The target is a HicB-like antitoxin domain-containing protein from candidate-phyla bacteria: MKKTGTAHKIYNYIAIFDPAEEGGFNVSFPAFPGCVTFGKTFEEAKGKAREVLGLWLEELFARRERIPMRKSRPIIDEVEVTVRTR

The starting binder is a nanobody: QVQLQESGGGLVQAGGSLRLSCAASGSIPDDVSRGWYRQAPGKQREFVAISYLDRKLYAGSVKGRFTISRDNAKNTVYLQMNSLEPEDTAVYYCNVWLNRKLYWGQGTQVTVSA

Predicted starting complex, target first:
């Protein structure tokens, strides 16, 4: 992401995109309980996520609340196991 | 299983007001997100308002005109819509976030005539 000209601040937070039974994705942010949205496709859901997160952060700034800051990035990975089923 | 039912929609002249209600079946925790979305014909369902604890968020197009509120004892969330304009015409859906899923009501039609 480019930073140009004016003093803008970039915020990065983890969003969880849960496939919905009816299609699309339910979106939530672990750092911001209650900040949720939905999109019919992954691309739409990403756009909606940016919209709602932006509004959420603006509200926090307006209320002069502390913004959660992550000291380190979490690692999300898969752990494979083989088990006997009989 | 939570079920949501919107009510209070109808036909109103521009500049008028409506109050939408969204009653929920069953118990809903106080610490979950409840909200309103709307969808006009041929458009994507768009965000209107969210209520979470003491926090309320609004889309820019409705801020200052619409107010979300909730009555936890009645399991009900409301949307007070003032200064309505024809562009507010849509089906309004309420929702609740439970168990990592948005549950939606069936919608209520709001039509704002010039």
């Amino acid at each position: 992401m480019k930073k140009t000209g004016t003093a803008h601040k970039i915020y990065n937070y983890i969003a969880i995109f849960d496939p919905a039974e009816e299609g699309g994705f339910n979106v939530s942010f672990p750092a911001f309980p209650g900040c949720v949205t939905f999109g019919k496709t992954f691309e739409e859901a990403k756009g909606k996520a940016r919209e709602v997160l932006g509004l959420w952060l603006e509200e926090l700034f307006a209320r002069r609340e502390r913004i959660p800051m992550r000291k380190s990035r979490p690692i999300i990975d898969e752990v494979e196991v083989t088990v006997r089923t009989r | 299983q939570v079920q949501l039912q919107e009510s209070g929609g109808g036909l109103v002249q521009a500049g008028g007001s409506l109050r939408l209600s969204c009653a929920a079946s069953g118990s809903i925790p106080d610490d979950v997100s409840r909200g309103w979305y709307r969808q006009a014909p041929g458009k994507q369902r768009e965000f209107v308002a969210i209520s979470y604890l003491d926090r309320k968020l609004y889309a820019g197009s409705v801020k200052g005109r619409f107010t979300i509120s909730r009555d936890n004892a009645k399991n009900t969330v409301y949307l007070q819509m003032n200064s309505l304009e024809p562009e507010d015409t849509a089906v309004y859906y309420c929702n609740v976030w439970l168990n990592r899923k948005l549950y939606w009501g069936q919608g209520t039609q709001v039509t704002v005539s010039a």

Residues are numbered sequentially along each chain, not by an antibody scheme. The site spans target strands carrying Asn26, Val36 and Thr37, a loop at Pro33 and Gly34, and a helical face bearing Leu55, Trp56 and Arg63. Of the nanobody's binding loops, CDR1 meets the target loop, CDR2 meets both loop and helix, and CDR3 covers the strands. All structures and binding effects here, however plausible, are computed rather than measured.

The first candidate is R55K. Binder Arg55, in CDR2, rests on target Trp56 and forms a salt bridge with target Glu65, but lies near the target's positive Arg63. Compared with the starting design, R55K is predicted to preserve affinity and is set aside. Lysine keeps the packing and salt bridge and reaches target Leu60, so the two cations appear interchangeable.

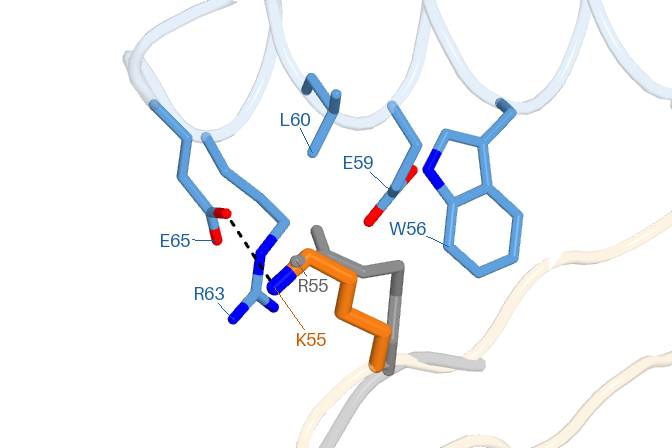
R55K beside target Trp56, Leu60, Arg63 and Glu65, with the old side chain gray, the new one orange and target residues blue. These views use one predicted model apiece and draw its polar contacts as dashes; the discussion ignores those that don't recur across predictions.

W97E replaces a CDR3 tryptophan lying across target Asn26, Val27, Ser28 and Val36. The predicted outcome for target engagement is essentially no change, and the tryptophan stays. Glutamate touches only target Val36, but binder Arg100 and Leu102 gain packing contacts that may compensate.

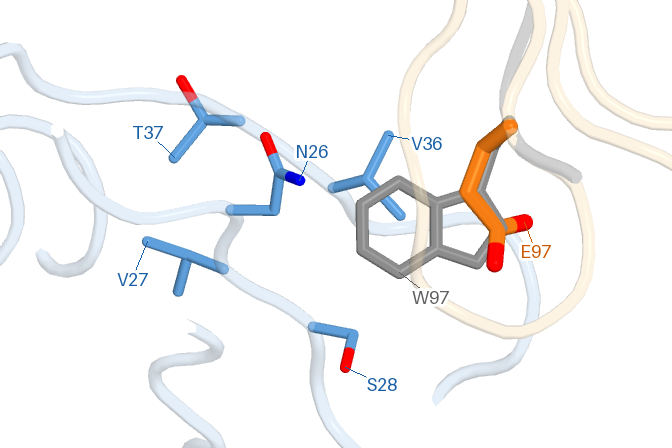
W97E against target Asn26, Val27, Ser28 and Val36.

L102S alters a CDR3 leucine that contacts target Thr37 and hydrogen-bonds through its backbone to target Asn26. With this substitution, the complex is expected to form less readily. Serine still bonds to that asparagine, but target Thr37 loses both the leucine's packing and its hydrogen bond with binder Tyr37, a likely source of the penalty.

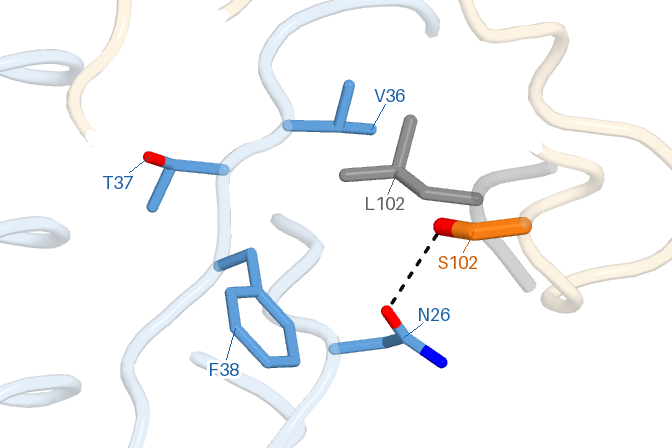
L102S near target Asn26 and Thr37.

R55I removes the binder's charge beside target Trp56, Arg63 and Glu65. Relative to the running best, it makes a better predicted binder and is carried forward. Isoleucine gives up the salt bridge but stays against target Trp56. Since lysine brought no gain, a nonpolar side chain seems better suited to this aromatic surface.

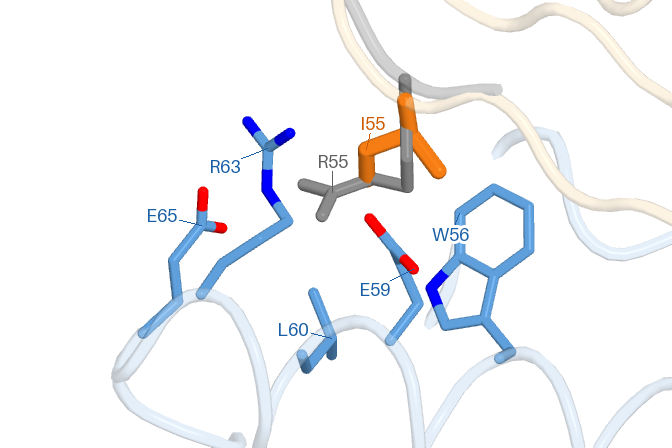
R55I beside target Trp56, Arg63 and Glu65.

Y52H and L57M come together in CDR2, where the tyrosine covers target Pro33, Gly34 and Trp56, and the leucine meets target Leu55, Trp56 and Glu59. This variant is expected to bind less tightly than the running best. Histidine adds a hydrogen bond to the backbone of target Pro33, while methionine trades target Glu59 for Val52. Either substitution could be responsible.

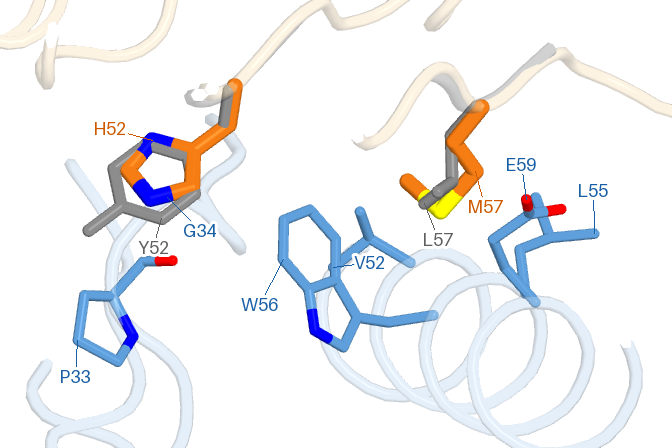
Y52H and L57M among target Pro33, Val52, Leu55 and Trp56.

The next candidate pairs I55V, which shortens the side chain on target Trp56, with Y58F, at a position that only grazes target Leu55. The computed verdict is inconsequential, and neither is kept. Both contacts persist, suggesting that valine supplies enough nonpolar surface.

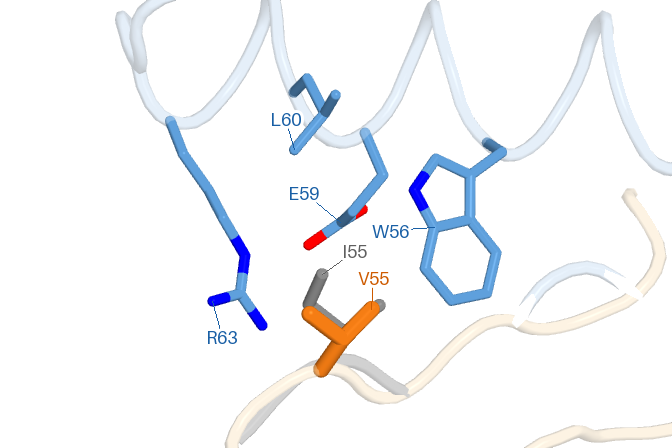
I55V beside target Trp56 and Leu60.

K56T and L57I change CDR2 neighbours: the lysine just brushes target Glu59, and the leucine lies against target Leu55, Trp56 and Glu59. Together they are predicted to enhance affinity, and both join the running best. The contact partners are unchanged, so they neither explain the gain nor show which substitution supplies it.

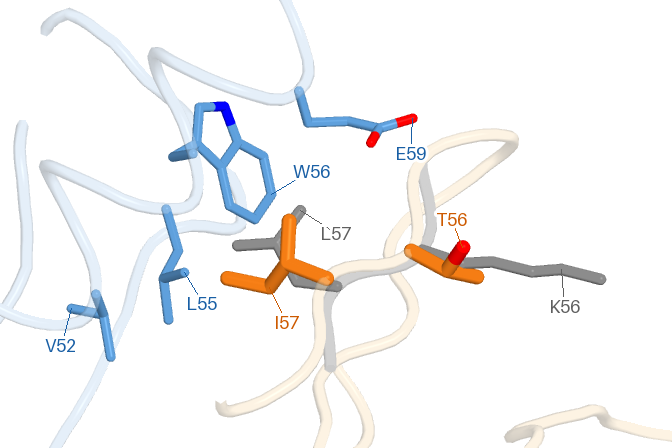
K56T and L57I along target Leu55, Trp56 and Glu59.

Y52H now appears alone, replacing the binder's ring over target Pro33, Gly34 and Trp56. The modelled outcome for engagement is a loss. Histidine retains these partners and bonds to the proline's backbone, but CDR3 loses contacts with target Asn26 and Val27. The larger tyrosine may help seat the whole binder.

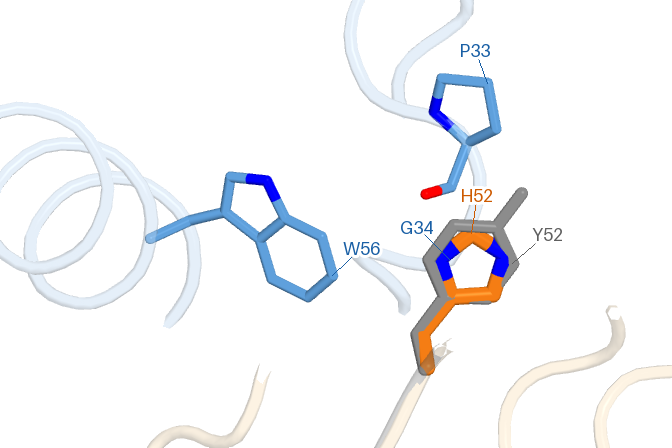
Y52H against target Pro33, Gly34 and Trp56.

R100N replaces the CDR3 arginine that forms a salt bridge with target Asp18. The complex is predicted to form about as readily, and the running best stands. Asparagine only skims target Asp18 and Asn26, so the bridge apparently contributes little.

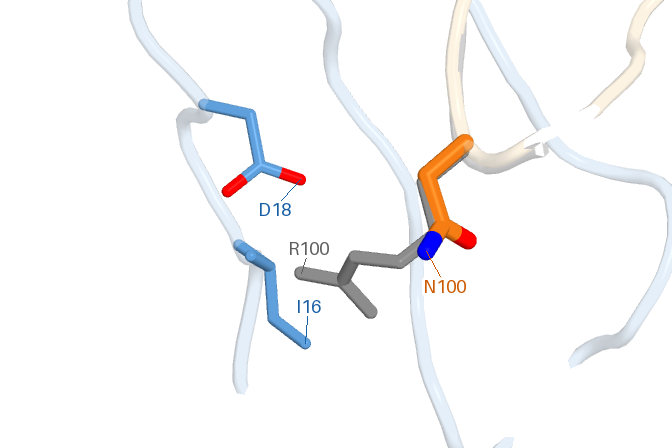
R100N near target Ile16 and Asp18.

S33V is combined with K101N. The CDR1 serine touches target Gly34 and hydrogen-bonds to its backbone, while the CDR3 lysine leans on target Asn26. Relative to the running best, the pair makes a far poorer predicted binder. Valine cannot supply the serine's hydrogen bond, and although the new asparagine bonds to target Asn26, binder Leu102 loses its hold on target Asn26 and Thr37. Both disturbances may contribute.

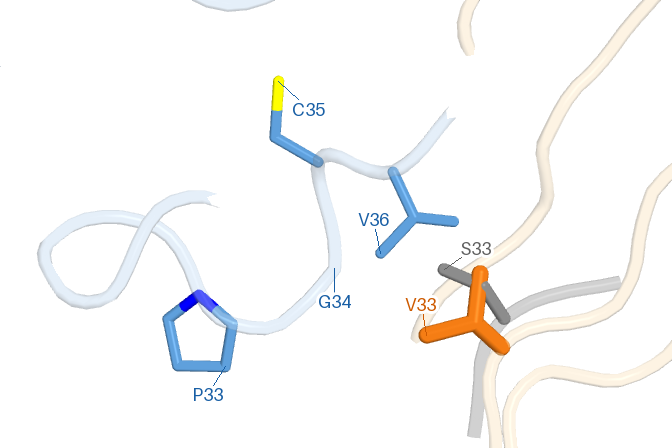
S33V beside target Pro33, Gly34 and Cys35.

L102H puts a polar ring in place of the leucine adjoining target Asn26 and Thr37. This variant is expected to bind less tightly than the running best. Histidine touches both residues and target Val36, and bonds to the threonine's backbone. As with serine here, however, binder Tyr37 loses its hydrogen bond to target Thr37, an arrangement that leucine seems to support.

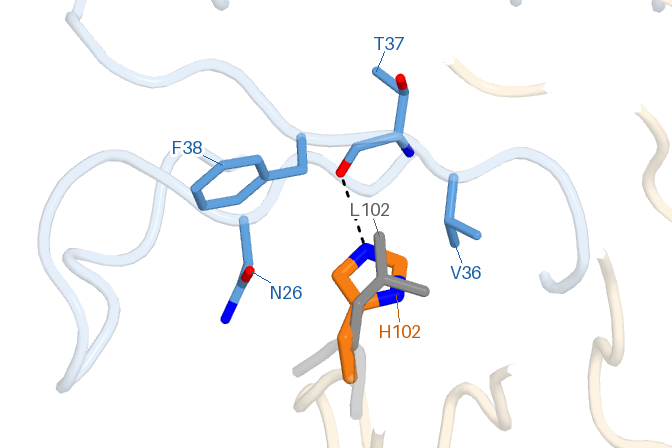
L102H among target Asn26, Val36 and Thr37.

Y52L and I55N alter two binder residues that contact target Trp56, the first also covering target Pro33 and Gly34. The computed verdict is strongly detrimental. No reliable bound arrangement emerges, so the new contacts are unknown. Removing an aromatic ring and a nonpolar neighbour together plausibly undermines this patch.

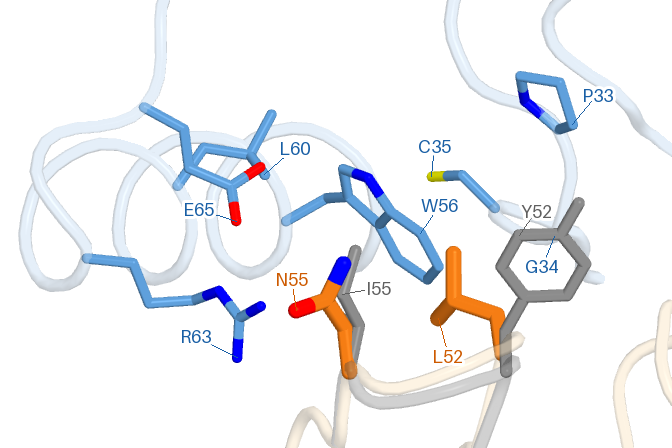
Y52L and I55N laid onto the earlier design's pose, near target Pro33, Gly34 and Trp56.

I55E introduces a negative charge where isoleucine meets target Trp56. Compared with the running best, it is predicted to reduce affinity sharply. Glutamate keeps that contact and pairs with target Arg63, but binder Asp54 loses its own bridge to that arginine. One salt bridge thus replaces another, probably with the added cost of stripping water from a charge beside the tryptophan.

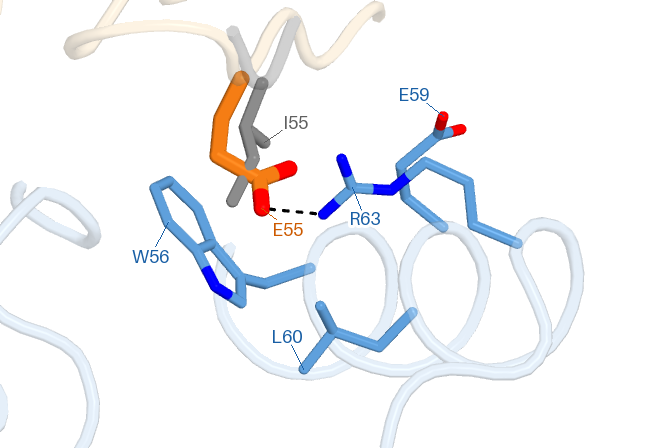
I55E beside target Trp56 and Arg63.

Y52R exchanges the tyrosine on target Pro33, Gly34 and Trp56 for a flexible cation. The predicted result is a loss of engagement. Arginine bonds to the backbone of target Pro33 but leaves the tryptophan, and CDR3 sheds the same contacts as with histidine. Again, an extra hydrogen bond seems a poor trade for tyrosine's shape.

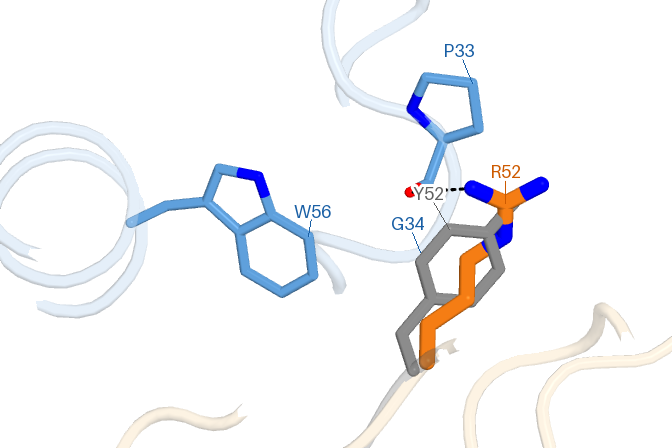
Y52R near target Pro33, Gly34 and Trp56.

S33A removes the hydroxyl that bonds to target Gly34, while I57L restores leucine against target Leu55, Trp56 and Glu59. With both substitutions, the complex is expected to form less readily. Leucine keeps the same partners, whereas alanine retains packing without the hydrogen bond. That loss echoes S33V, though neither candidate isolates the serine.

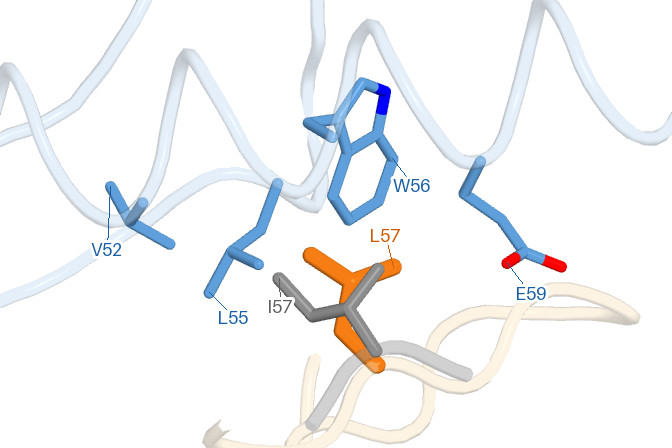
I57L along target Leu55, Trp56 and Glu59.

I50L reshapes a CDR2 side chain that makes only glancing contact with target Gly34, Val36 and Trp56. It yields a better predicted binder than the running best and is adopted. Leucine now settles against target Trp56, suggesting that moving the branch point outward improves the fit without adding bulk.

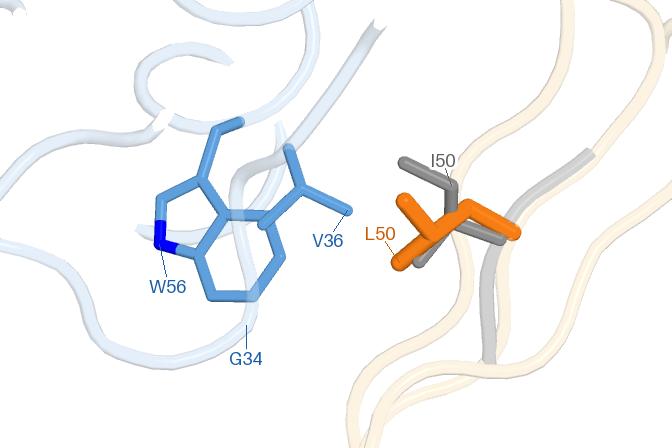
I50L among target Gly34, Val36 and Trp56.

L50F enlarges that leucine on target Trp56, and Y58I replaces the tyrosine at the fringe of target Leu55. The variant is expected to bind far less tightly than the running best. Phenylalanine adds a contact with target Val52 and isoleucine remains peripheral, so the contacts do not explain the drop. Crowding by the new ring or loss of the tyrosine's structural support is possible.

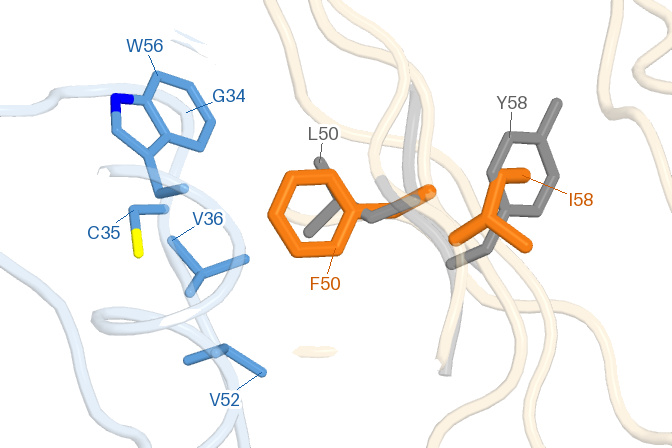
L50F and Y58I with target Val36, Val52 and Trp56.

The best design overall carries I50L, R55I, K56T and L57I. It is predicted to bind far better than the starting nanobody, with moderate confidence in the modelled interface. Its sequence is: QVQLQESGGGLVQAGGSLRLSCAASGSIPDDVSRGWYRQAPGKQREFVALSYLDITIYAGSVKGRFTISRDNAKNTVYLQMNSLEPEDTAVYYCNVWLNRKLYWGQGTQVTVSA

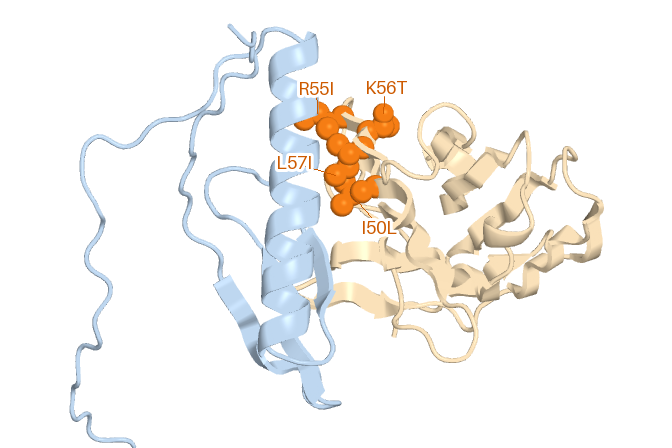
The final complex, with the target pale blue, the binder pale orange and the substituted side chains as orange spheres.

The predictions favor a binder that surrounds target Trp56 with well-fitted, largely nonpolar side chains: leucine at binder position 50, tyrosine at 52, isoleucine or valine at 55, and isoleucine at 57 alongside Thr56. Around this core, they favor keeping binder Ser33 bonded to target Gly34, binder Asp54 paired with target Arg63, and binder Leu102 and Tyr37 against target Thr37. Binder positions 97 and 100 appear more tolerant. The choices to avoid in the binder are charge at 55, especially negative charge, histidine or arginine at 52, serine or histidine at 102, and L50F combined with Y58I. In these models, a new hydrogen bond or salt bridge does not repay disturbing a good packing fit.